# Side-chain variants of a nanobody designed against protein S100

The target was protein S100: TITDPGSESRASDSSYNSLADCTEAKVSSPTETERCIESLIAVFQKHAGRDGNNSKLSKAEFLIFMNTELGAFTKNQKDPGVLDRMMKKLDLNSDGQLDFQEFLNLIGGLAIACHESFVKSASSQK

The starting binder was this nanobody, numbered sequentially along its chain: ELQLVESGGGLVQAGGSLTVSCAASGFFELFDSLGWSRQAPGKERELVAWIDFLGIPNYEDTVKGRFTISRDNAKNTLYLQMNSLKPEDTAMYYCAVYEYLGGYREYWGQGTQVTVSG

Computed backbone of the complex, before any changes:
Amino acid sequence: TITDPGSESRASDSSYNSLADCTEAKVSSPTETERCIESLIAVFQKHAGRDGNNSKLSKAEFLIFMNTELGAFTKNQKDPGVLDRMMKKLDLNSDGQLDFQEFLNLIGGLAIACHESFVKSASSQK
Amino acid sequence: ELQLVESGGGLVQAGGSLTVSCAASGFFELFDSLGWSRQAPGKERELVAWIDFLGIPNYEDTVKGRFTISRDNAKNTLYLQMNSLKPEDTAMYYCAVYEYLGGYREYWGQGTQVTVSG
């Protein structure tokens, strides 16, 4: 009898299939804006749920997100506790975690900050 | 709710120096932008110096090289050191904090008067 030695576990994490389902079900050729939305969902899902709840970012997951995805934006600020205070401000329902709406408030605020800095920098460099 | 109180304004001779301060009732947070604006009589308020959301100081062209913006996070205080003052620098100077995260908000102080004579 021949024994098959090659059975391997598949990758156990298929956490992003819901994004693929959303894009396949709704949009066959996404616009640039639709891709931006998909990317925001994908980044949130990449970090959310490592601690068992994939609809929210825990404090630990938020800190990893900030240091890995936004590290270039935070490198000039060395205030102990600033990320903890930021999370508390973003956490509107005070459950110690960030849902997707709260995550988008961060992204929206950063987009505004980036845009205003870009406009001011372009004006000032003449 | 963040409250801002400016101080340090006054009368100074042309060519002189003055530092104005802005005490905040709470912490400056990550990605906040902090700034000084001024308004002379009959003119619109203008932003003259700011620390952007990345923590980098920026200056309007007419004050660059003469004014220095800085902050002390331990004291929750923003400063504007003004050197080589000119009569056209005479204005009410306002401190502002622009909060972007958790909803956009602007916080303003009531201002401190700087008058440059001569």
């Amino acid at each position: 009898t021949i024994t098959d030695p090659g059975s391997e576990s598949r990758a156990s994490d298929s956490s992003y299939n819901s994004l693929a389902d959303c894009t396949e079900a709704k949009v066959s050729s996404p616009t640039e804006t639709e891709r931006c939305i998909e990317s925001l969902i994908a980044v949130f899902q990449k970090h959310a749920g490592r601690d068992g709840n994939n609809s929210k970012l825990s404090k630990a997951e938020f800190l990893i997100f900030m240091n890995t995805e936004l590290g270039a934006f935070t490198k000039n600020q060395k205030d102990p506790g600033v990320l903890d205070r930021m999370m508390k401000k973003l956490d509107l329902n005070s459950d110690g975690q960030l849902d997707f709406q709260e995550f988008l408030n961060l992204i929206g605020g950063l987009a505004i900050a980036c845009h205003e800095s870009f406009v001011k920098s372009a004006s000032s460099q003449k | 709710e963040l409250q801002l109180v400016e101080s340090g304004g006054g009368l100074v001779q042309a060519g002189g120096s003055l530092t104005v301060s802005c005490a905040a009732s709470g912490f400056f947070e990550l990605f906040d932008s902090l700034g000084w604006s001024r308004q002379a009589p009959g003119k619109e308020r203008e932003l003259v110096a700011w620390i952007d959301f990345l923590g980098i100081p920026n200056y309007e062209d007419t004050v660059k090289g003469r004014f220095t913006i800085s902050r002390d996070n331990a004291k929750n205080t923003l400063y504007l050191q003004m050197n080589s003052l000119k009569p056209e620098d005479t204005a009410m100077y306002y401190c502002a904090v622009y909060e972007y995260l958790g909803g956009y908000r602007e916080y303003w102080g009531q201002g401190t008067q700087v008058t440059v004579s001569g």

All structures and changes in binding described here were computed, not measured.

## 1. Phenylalanine 53 to isoleucine

Where phenylalanine 53 was changed to isoleucine, the binder's predicted affinity was preserved. In CDR2, Phe53 lay against the target's Leu110, Ala113, Cys114 and Ser117. Isoleucine lost Leu110 and Ser117 but reached target Phe73, while binder Phe31 gained target Leu106, so the changes may have balanced. The starting design remained the reference, the best design so far and the parent of the next mutant.

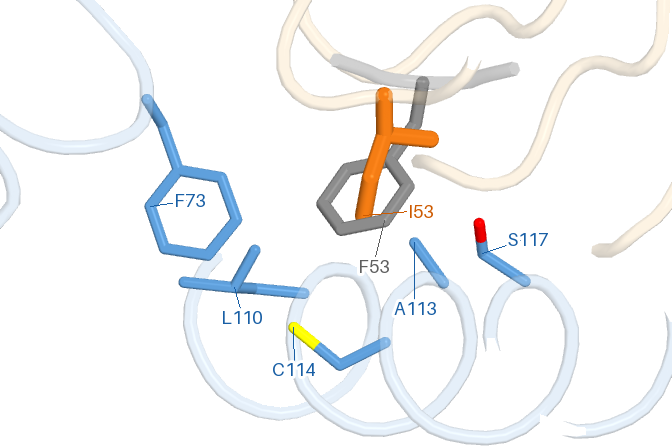
Phenylalanine 53 (gray) to isoleucine (orange), with target Phe73, Leu110, Ala113, Cys114 and Ser117 in blue. Only one of the repeated predictions is pictured each time, with dashes for its possible hydrogen bonds; some don't hold up in repeat predictions, and the text doesn't count them.

## 2. Glutamate 29 to phenylalanine

Taken on its own, glutamate 29 to phenylalanine was predicted to disfavor binding. Glu29, in CDR1, rested against target Arg85 and formed a salt bridge with it. An uncharged ring cannot supply that pairing, and the mutant could not be placed reliably on the target.

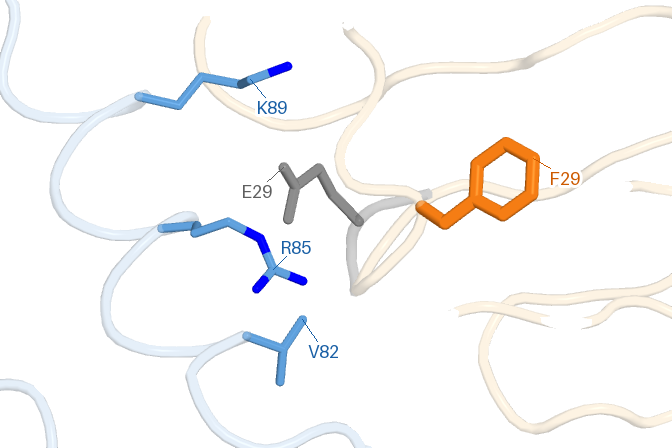
Glutamate 29 to phenylalanine, laid onto the reference pose, with target Val82, Arg85 and Lys89.

## 3. Glutamate 99 to aspartate

After mutation of glutamate 99 to aspartate, the binder was expected to bind as before. This CDR3 residue formed a salt bridge with target Lys89, and aspartate maintained it despite being one methylene shorter. The reference kept Glu99.

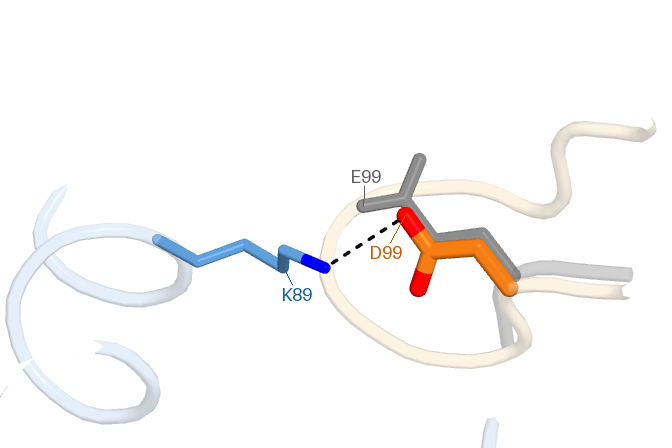
Glutamate 99 to aspartate, with target Lys89.

## 4. Tyrosine 100 to arginine

The modelled complex bearing tyrosine 100 to arginine was looser than that of the reference. Tyr100, in CDR3, covered Gly109, Ile112, Ala113 and Glu116 on one face of a target helix. The mutant's position was uncertain, but a flexible, charged chain probably suited this largely nonpolar patch less well than a ring.

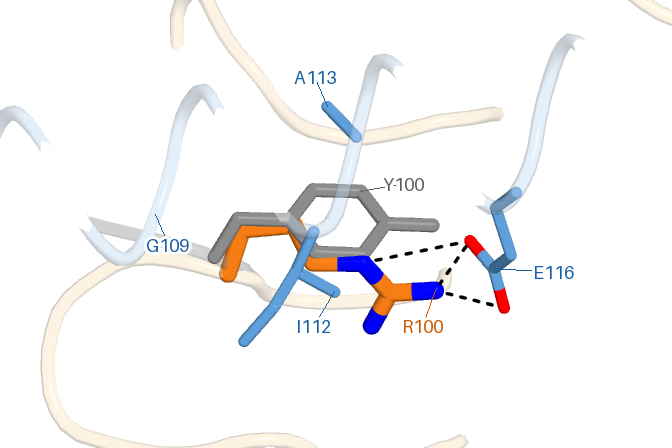
Tyrosine 100 to arginine, with target Gly109, Ile112, Ala113 and Glu116.

## 5. Glutamate 29 to threonine

The predicted effect of glutamate 29 to threonine was much weaker binding. No dependable arrangement of the complex emerged. Threonine is polar but short and neutral, so hydrogen-bonding ability alone seemed unable to replace the salt bridge to target Arg85.

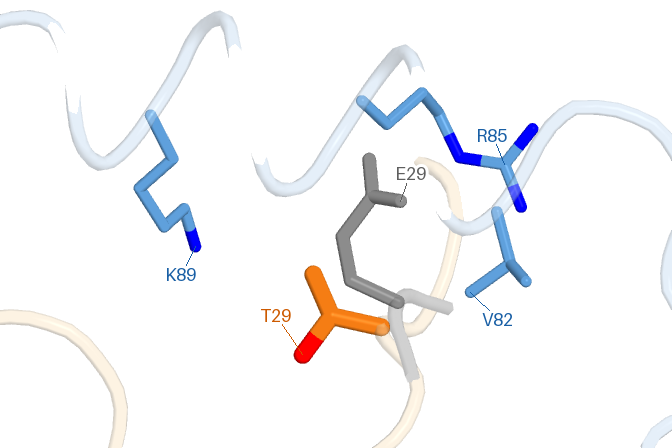
Glutamate 29 to threonine, with target Val82, Arg85 and Lys89.

## 6. Tyrosine 104 to arginine

In the predictions, the tyrosine 104 to arginine mutant looked like a better binder than the reference. Tyr104, in CDR3, had leaned on target Ile112, whereas arginine formed a salt bridge with Glu116, one helical turn away. The charge pairing plausibly explained the gain, although the same substitution had fared poorly at position 100, which suggests that placement mattered. This mutant became the reference.

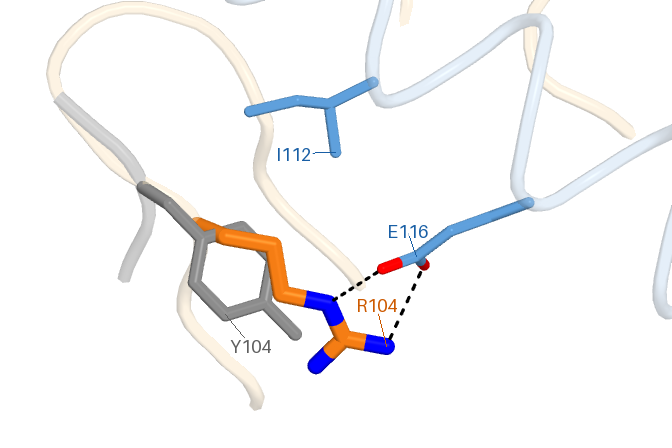
Tyrosine 104 to arginine, with target Ile112 and Glu116.

## 7. Tyrosine 98 to leucine

Where tyrosine 98 was changed to leucine, computed affinity held steady. This CDR3 tyrosine only grazed target Lys120. Leucine made no lasting contact, and binder Trp50 settled against that lysine instead. Apparently little had depended on the tyrosine, and the mutation was not retained.

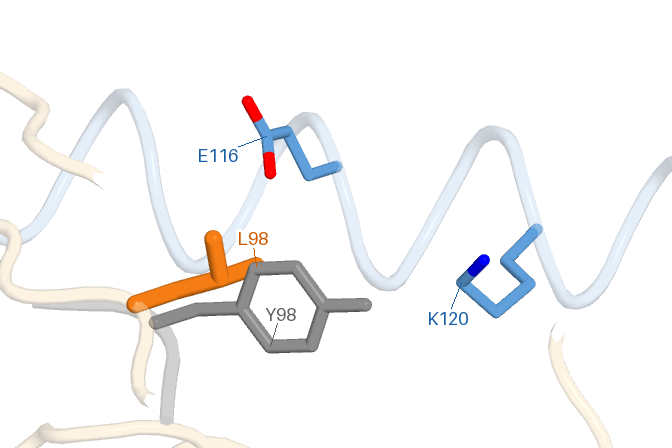
Tyrosine 98 to leucine, with target Glu116 and Lys120.

## 8. Phenylalanine 31 to valine

By itself, phenylalanine 31 to valine appeared to disfavor binding in the model. Phe31 extended from CDR1 into a hydrophobic cluster of target Met66, Phe73, Met86 and Leu110. Valine kept Phe73 and Leu110 but reached neither methionine, probably leaving the site underfilled.

Packing was also lost between binder Glu29 and target Arg85, and between binder Phe53 and target Leu110. New contacts made by the binder's Leu30, Trp50 and Tyr98 evidently did not compensate.

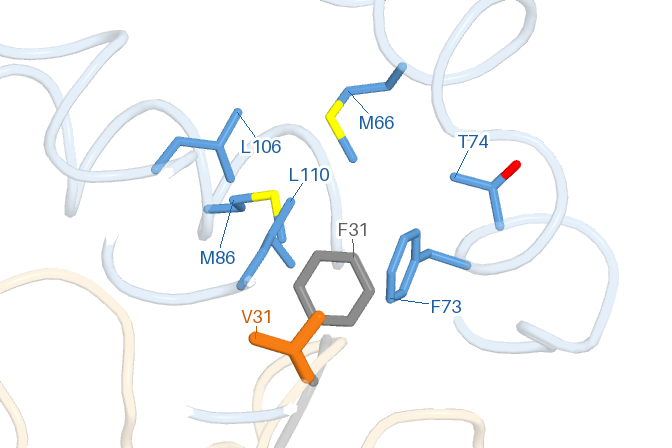
Phenylalanine 31 to valine, with target Met66, Phe73, Thr74, Met86, Leu106 and Leu110.

## 9. Leucine 54 to phenylalanine

After mutation of leucine 54 to phenylalanine, the binder was predicted to bind more loosely. Both side chains met target Phe73 from CDR2, but only with leucine was there a backbone hydrogen bond to target Asn76. Accommodating the bulkier ring may have disturbed that bond.

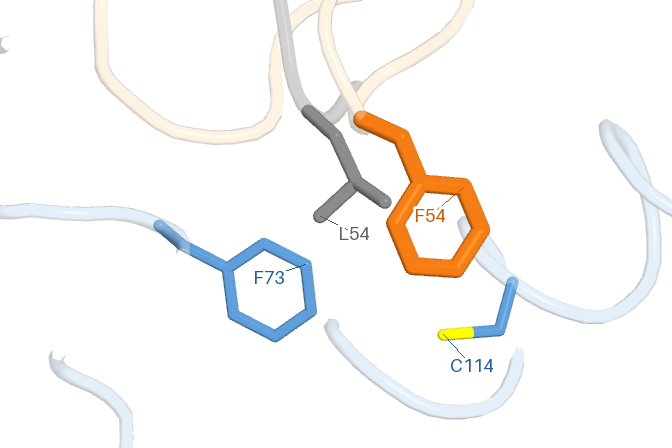
Leucine 54 to phenylalanine, with target Phe73 and Cys114.

## 10. Glutamate 29 to arginine

The complex bearing glutamate 29 to arginine was expected to be far looser than that of the reference. The mutant had no trustworthy placement on the target. Reversing the charge removed the partner of target Arg85 and probably introduced repulsion from both that residue and nearby Lys89.

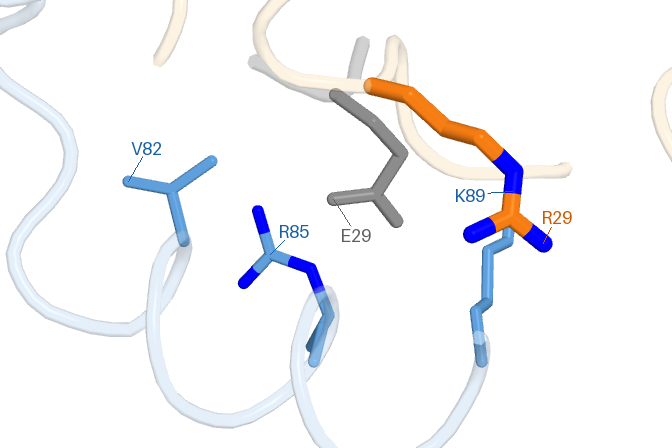
Glutamate 29 to arginine, laid onto the reference pose, with target Val82, Arg85 and Lys89.

## 11. Phenylalanine 28 to valine

The computed effect of phenylalanine 28 to valine was weaker binding. Phe28 only brushed target Asp79 and Arg85. Valine had no persistent contact, the binder shifted, and its Trp50 met target Lys120. Losing such light contacts hardly explains the result; the ring may instead have supported the shape of CDR1.

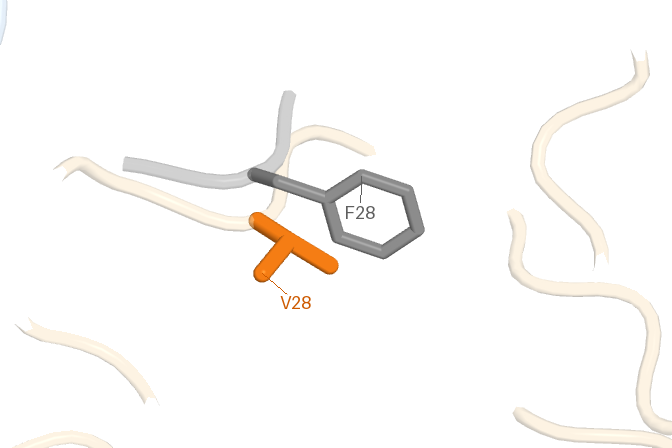
Phenylalanine 28 to valine, with no target residue near enough to be drawn.

## 12. Glutamate 99 to aspartate, with Arg104

The glutamate 99 to aspartate mutant, now carrying Arg104, was modelled as neither a better nor a worse binder than the reference. The salt bridge to target Lys89 again survived, suggesting that this pairing tolerated either length of acidic side chain. Glu99 stayed.

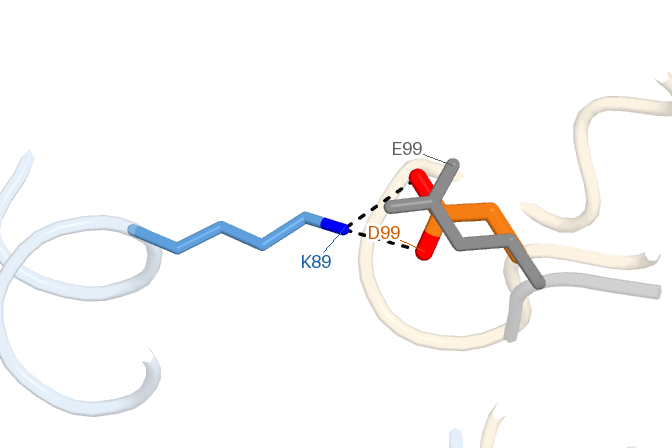
Glutamate 99 to aspartate, beside target Lys89.

## 13. Glutamate 29 to phenylalanine, with Arg104

Where glutamate 29 was changed to phenylalanine in this reference, predicted affinity fell sharply. Once more the acid that paired with target Arg85 was gone, and the binding geometry was unresolved. The salt bridge made by binder Arg104 apparently could not stand in for it.

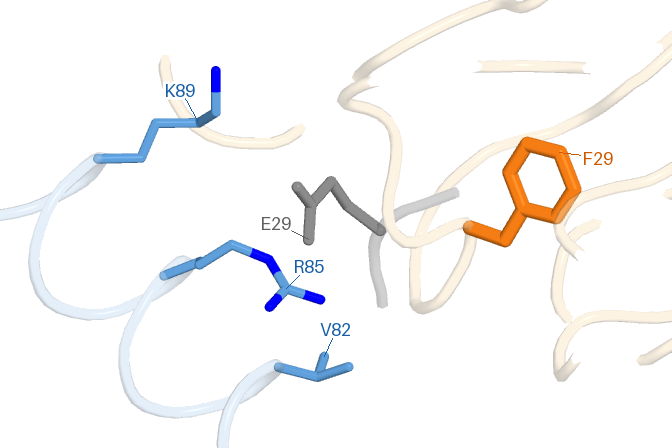
Glutamate 29 to phenylalanine, with target Val82, Arg85 and Lys89.

## 14. Glutamate 29 to alanine

Taken alone, glutamate 29 to alanine was computed to disfavor binding strongly. This mutant also lacked a well-defined position. Alanine is too small to be a likely source of clashes, so the simplest explanation was the one shared with phenylalanine, threonine and arginine: no negative charge faced target Arg85.

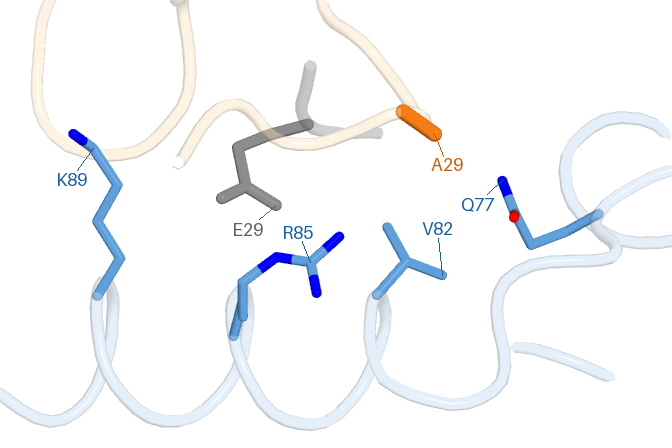
Glutamate 29 to alanine, with target Gln77, Val82, Arg85 and Lys89.

## 15. Asparagine 58 to threonine

After mutation of asparagine 58 to threonine, the binder was expected to bind more tightly. Asn58, in CDR2, had no stable contact with the target, while threonine lightly touched target Lys120 and Ser124.

Elsewhere, binder Phe31 exchanged target Phe73 for Leu106 and Gly109, and binder Trp50 gained target Glu116. Binder Phe53 lost target Ser117, and binder Tyr100 lost a hydrogen bond to target Glu116. The benefit may have come from this wider adjustment, since no single contact clearly accounted for it. Thr58 joined Arg104 in the reference.

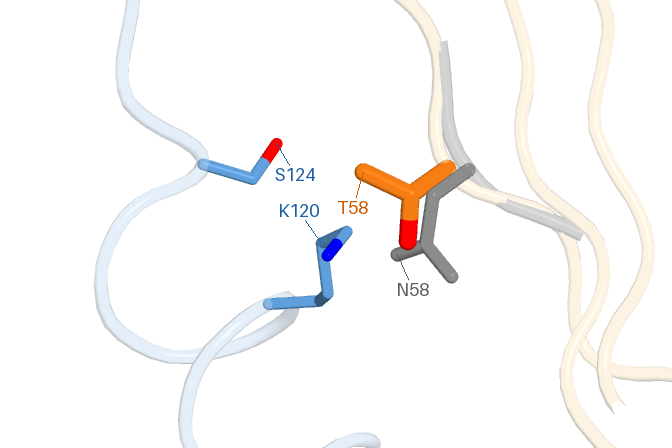
Asparagine 58 to threonine, with the earlier binder laid onto the new pose beside target Lys120 and Ser124.

## 16. Phenylalanine 53 to isoleucine, with Thr58 and Arg104

The predicted complex bearing phenylalanine 53 to isoleucine was looser than that of the reference. Phe53 now contacted target Phe73, Leu110, Ala113 and Cys114, of which isoleucine kept only Phe73 and Ala113. Binder Leu54 gained target Ala72, but the binder's Phe31 and Trp50 lost target Gly109 and Glu116, respectively, and its Asp52 lost a hydrogen bond to target Ser117.

The same mutation had been neutral in the starting design, perhaps because reaching Phe73 was then a compensating gain.

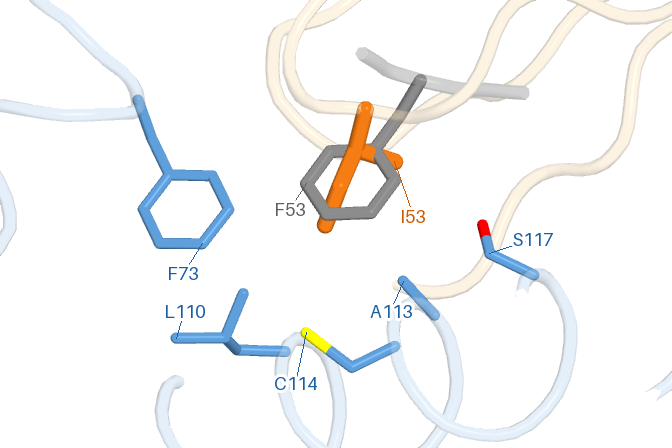
Phenylalanine 53 to isoleucine, with target Phe73, Leu110, Ala113, Cys114 and Ser117.

## 17. Tyrosine 100 to glycine

The expected effect of tyrosine 100 to glycine was far weaker binding. Tyr100 had lain across target Ile112, Ala113 and Glu116, and without it the binder could not be positioned with confidence. Glycine offers no side chain to cover this surface and may also have made CDR3 more flexible.

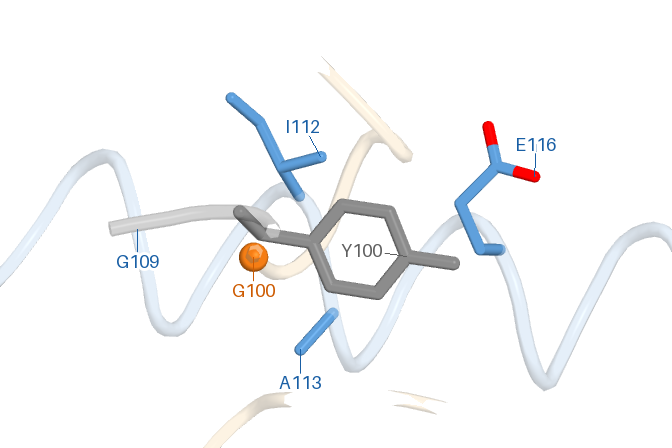
Tyrosine 100 to glycine, laid onto the reference pose, with target Gly109, Ile112, Ala113 and Glu116.

## 18. Glycine 102 to leucine

As modelled, the glycine 102 to leucine mutant looked like a better binder than the reference. Gly102, in CDR3, had made no consistent contact, whereas leucine lay against target Lys89 and Asn105. Binder Glu29 also gained a salt bridge to Lys89. Added packing and charge pairing may both have contributed, and the mutation was kept.

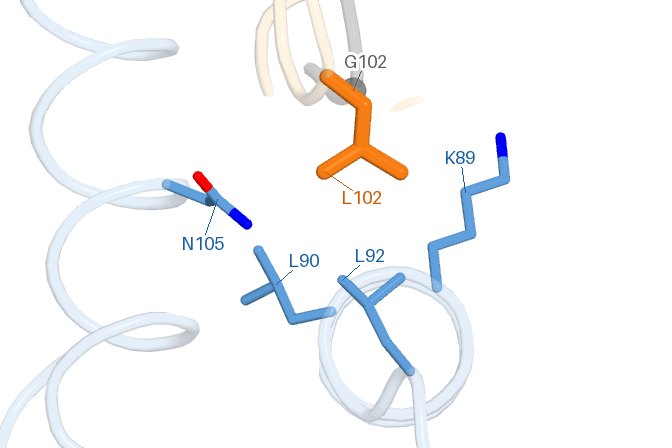
Glycine 102 to leucine, with target Lys89, Leu90, Leu92 and Asn105.

## What the target asks of a binder

The best design carried Thr58, Leu102 and Arg104. Its interface was modelled with confidence, and it was predicted to bind far better than the starting design.

Its sequence was: ELQLVESGGGLVQAGGSLTVSCAASGFFELFDSLGWSRQAPGKERELVAWIDFLGIPTYEDTVKGRFTISRDNAKNTLYLQMNSLKPEDTAMYYCAVYEYLLGRREYWGQGTQVTVSG

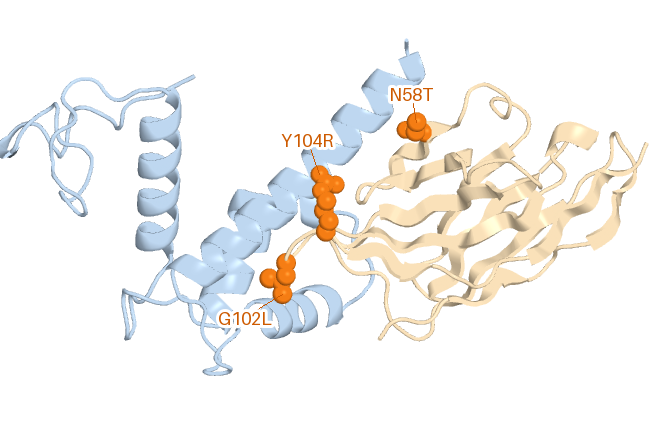
The whole final complex, with the target pale blue, the binder pale orange and the side chains that differ from the start as orange spheres.

The predictions favored large hydrophobic side chains against the target's helices. Binder Phe31 lay against target Met86 and Leu110, binder Phe53 against target Phe73, Leu110, Ala113 and Cys114, and binder Tyr100 against target Ile112 and Ala113. The binder's Leu30 and Leu101 also met target Met86, but were never varied. Leucine at 102 and threonine at 58 added contact where there had been none.

Around this core, the predictions favored complementary charges: binder Glu29 facing target Arg85 and Lys89, either acid at binder position 99 facing Lys89, and binder Arg104 facing target Glu116.

The changes most clearly to be avoided were removal of the acid at binder position 29 and glycine at 100. The predictions also disfavored arginine at 100, valine at 28 or 31, phenylalanine at 54 and, with Thr58 and Arg104 present, isoleucine at 53.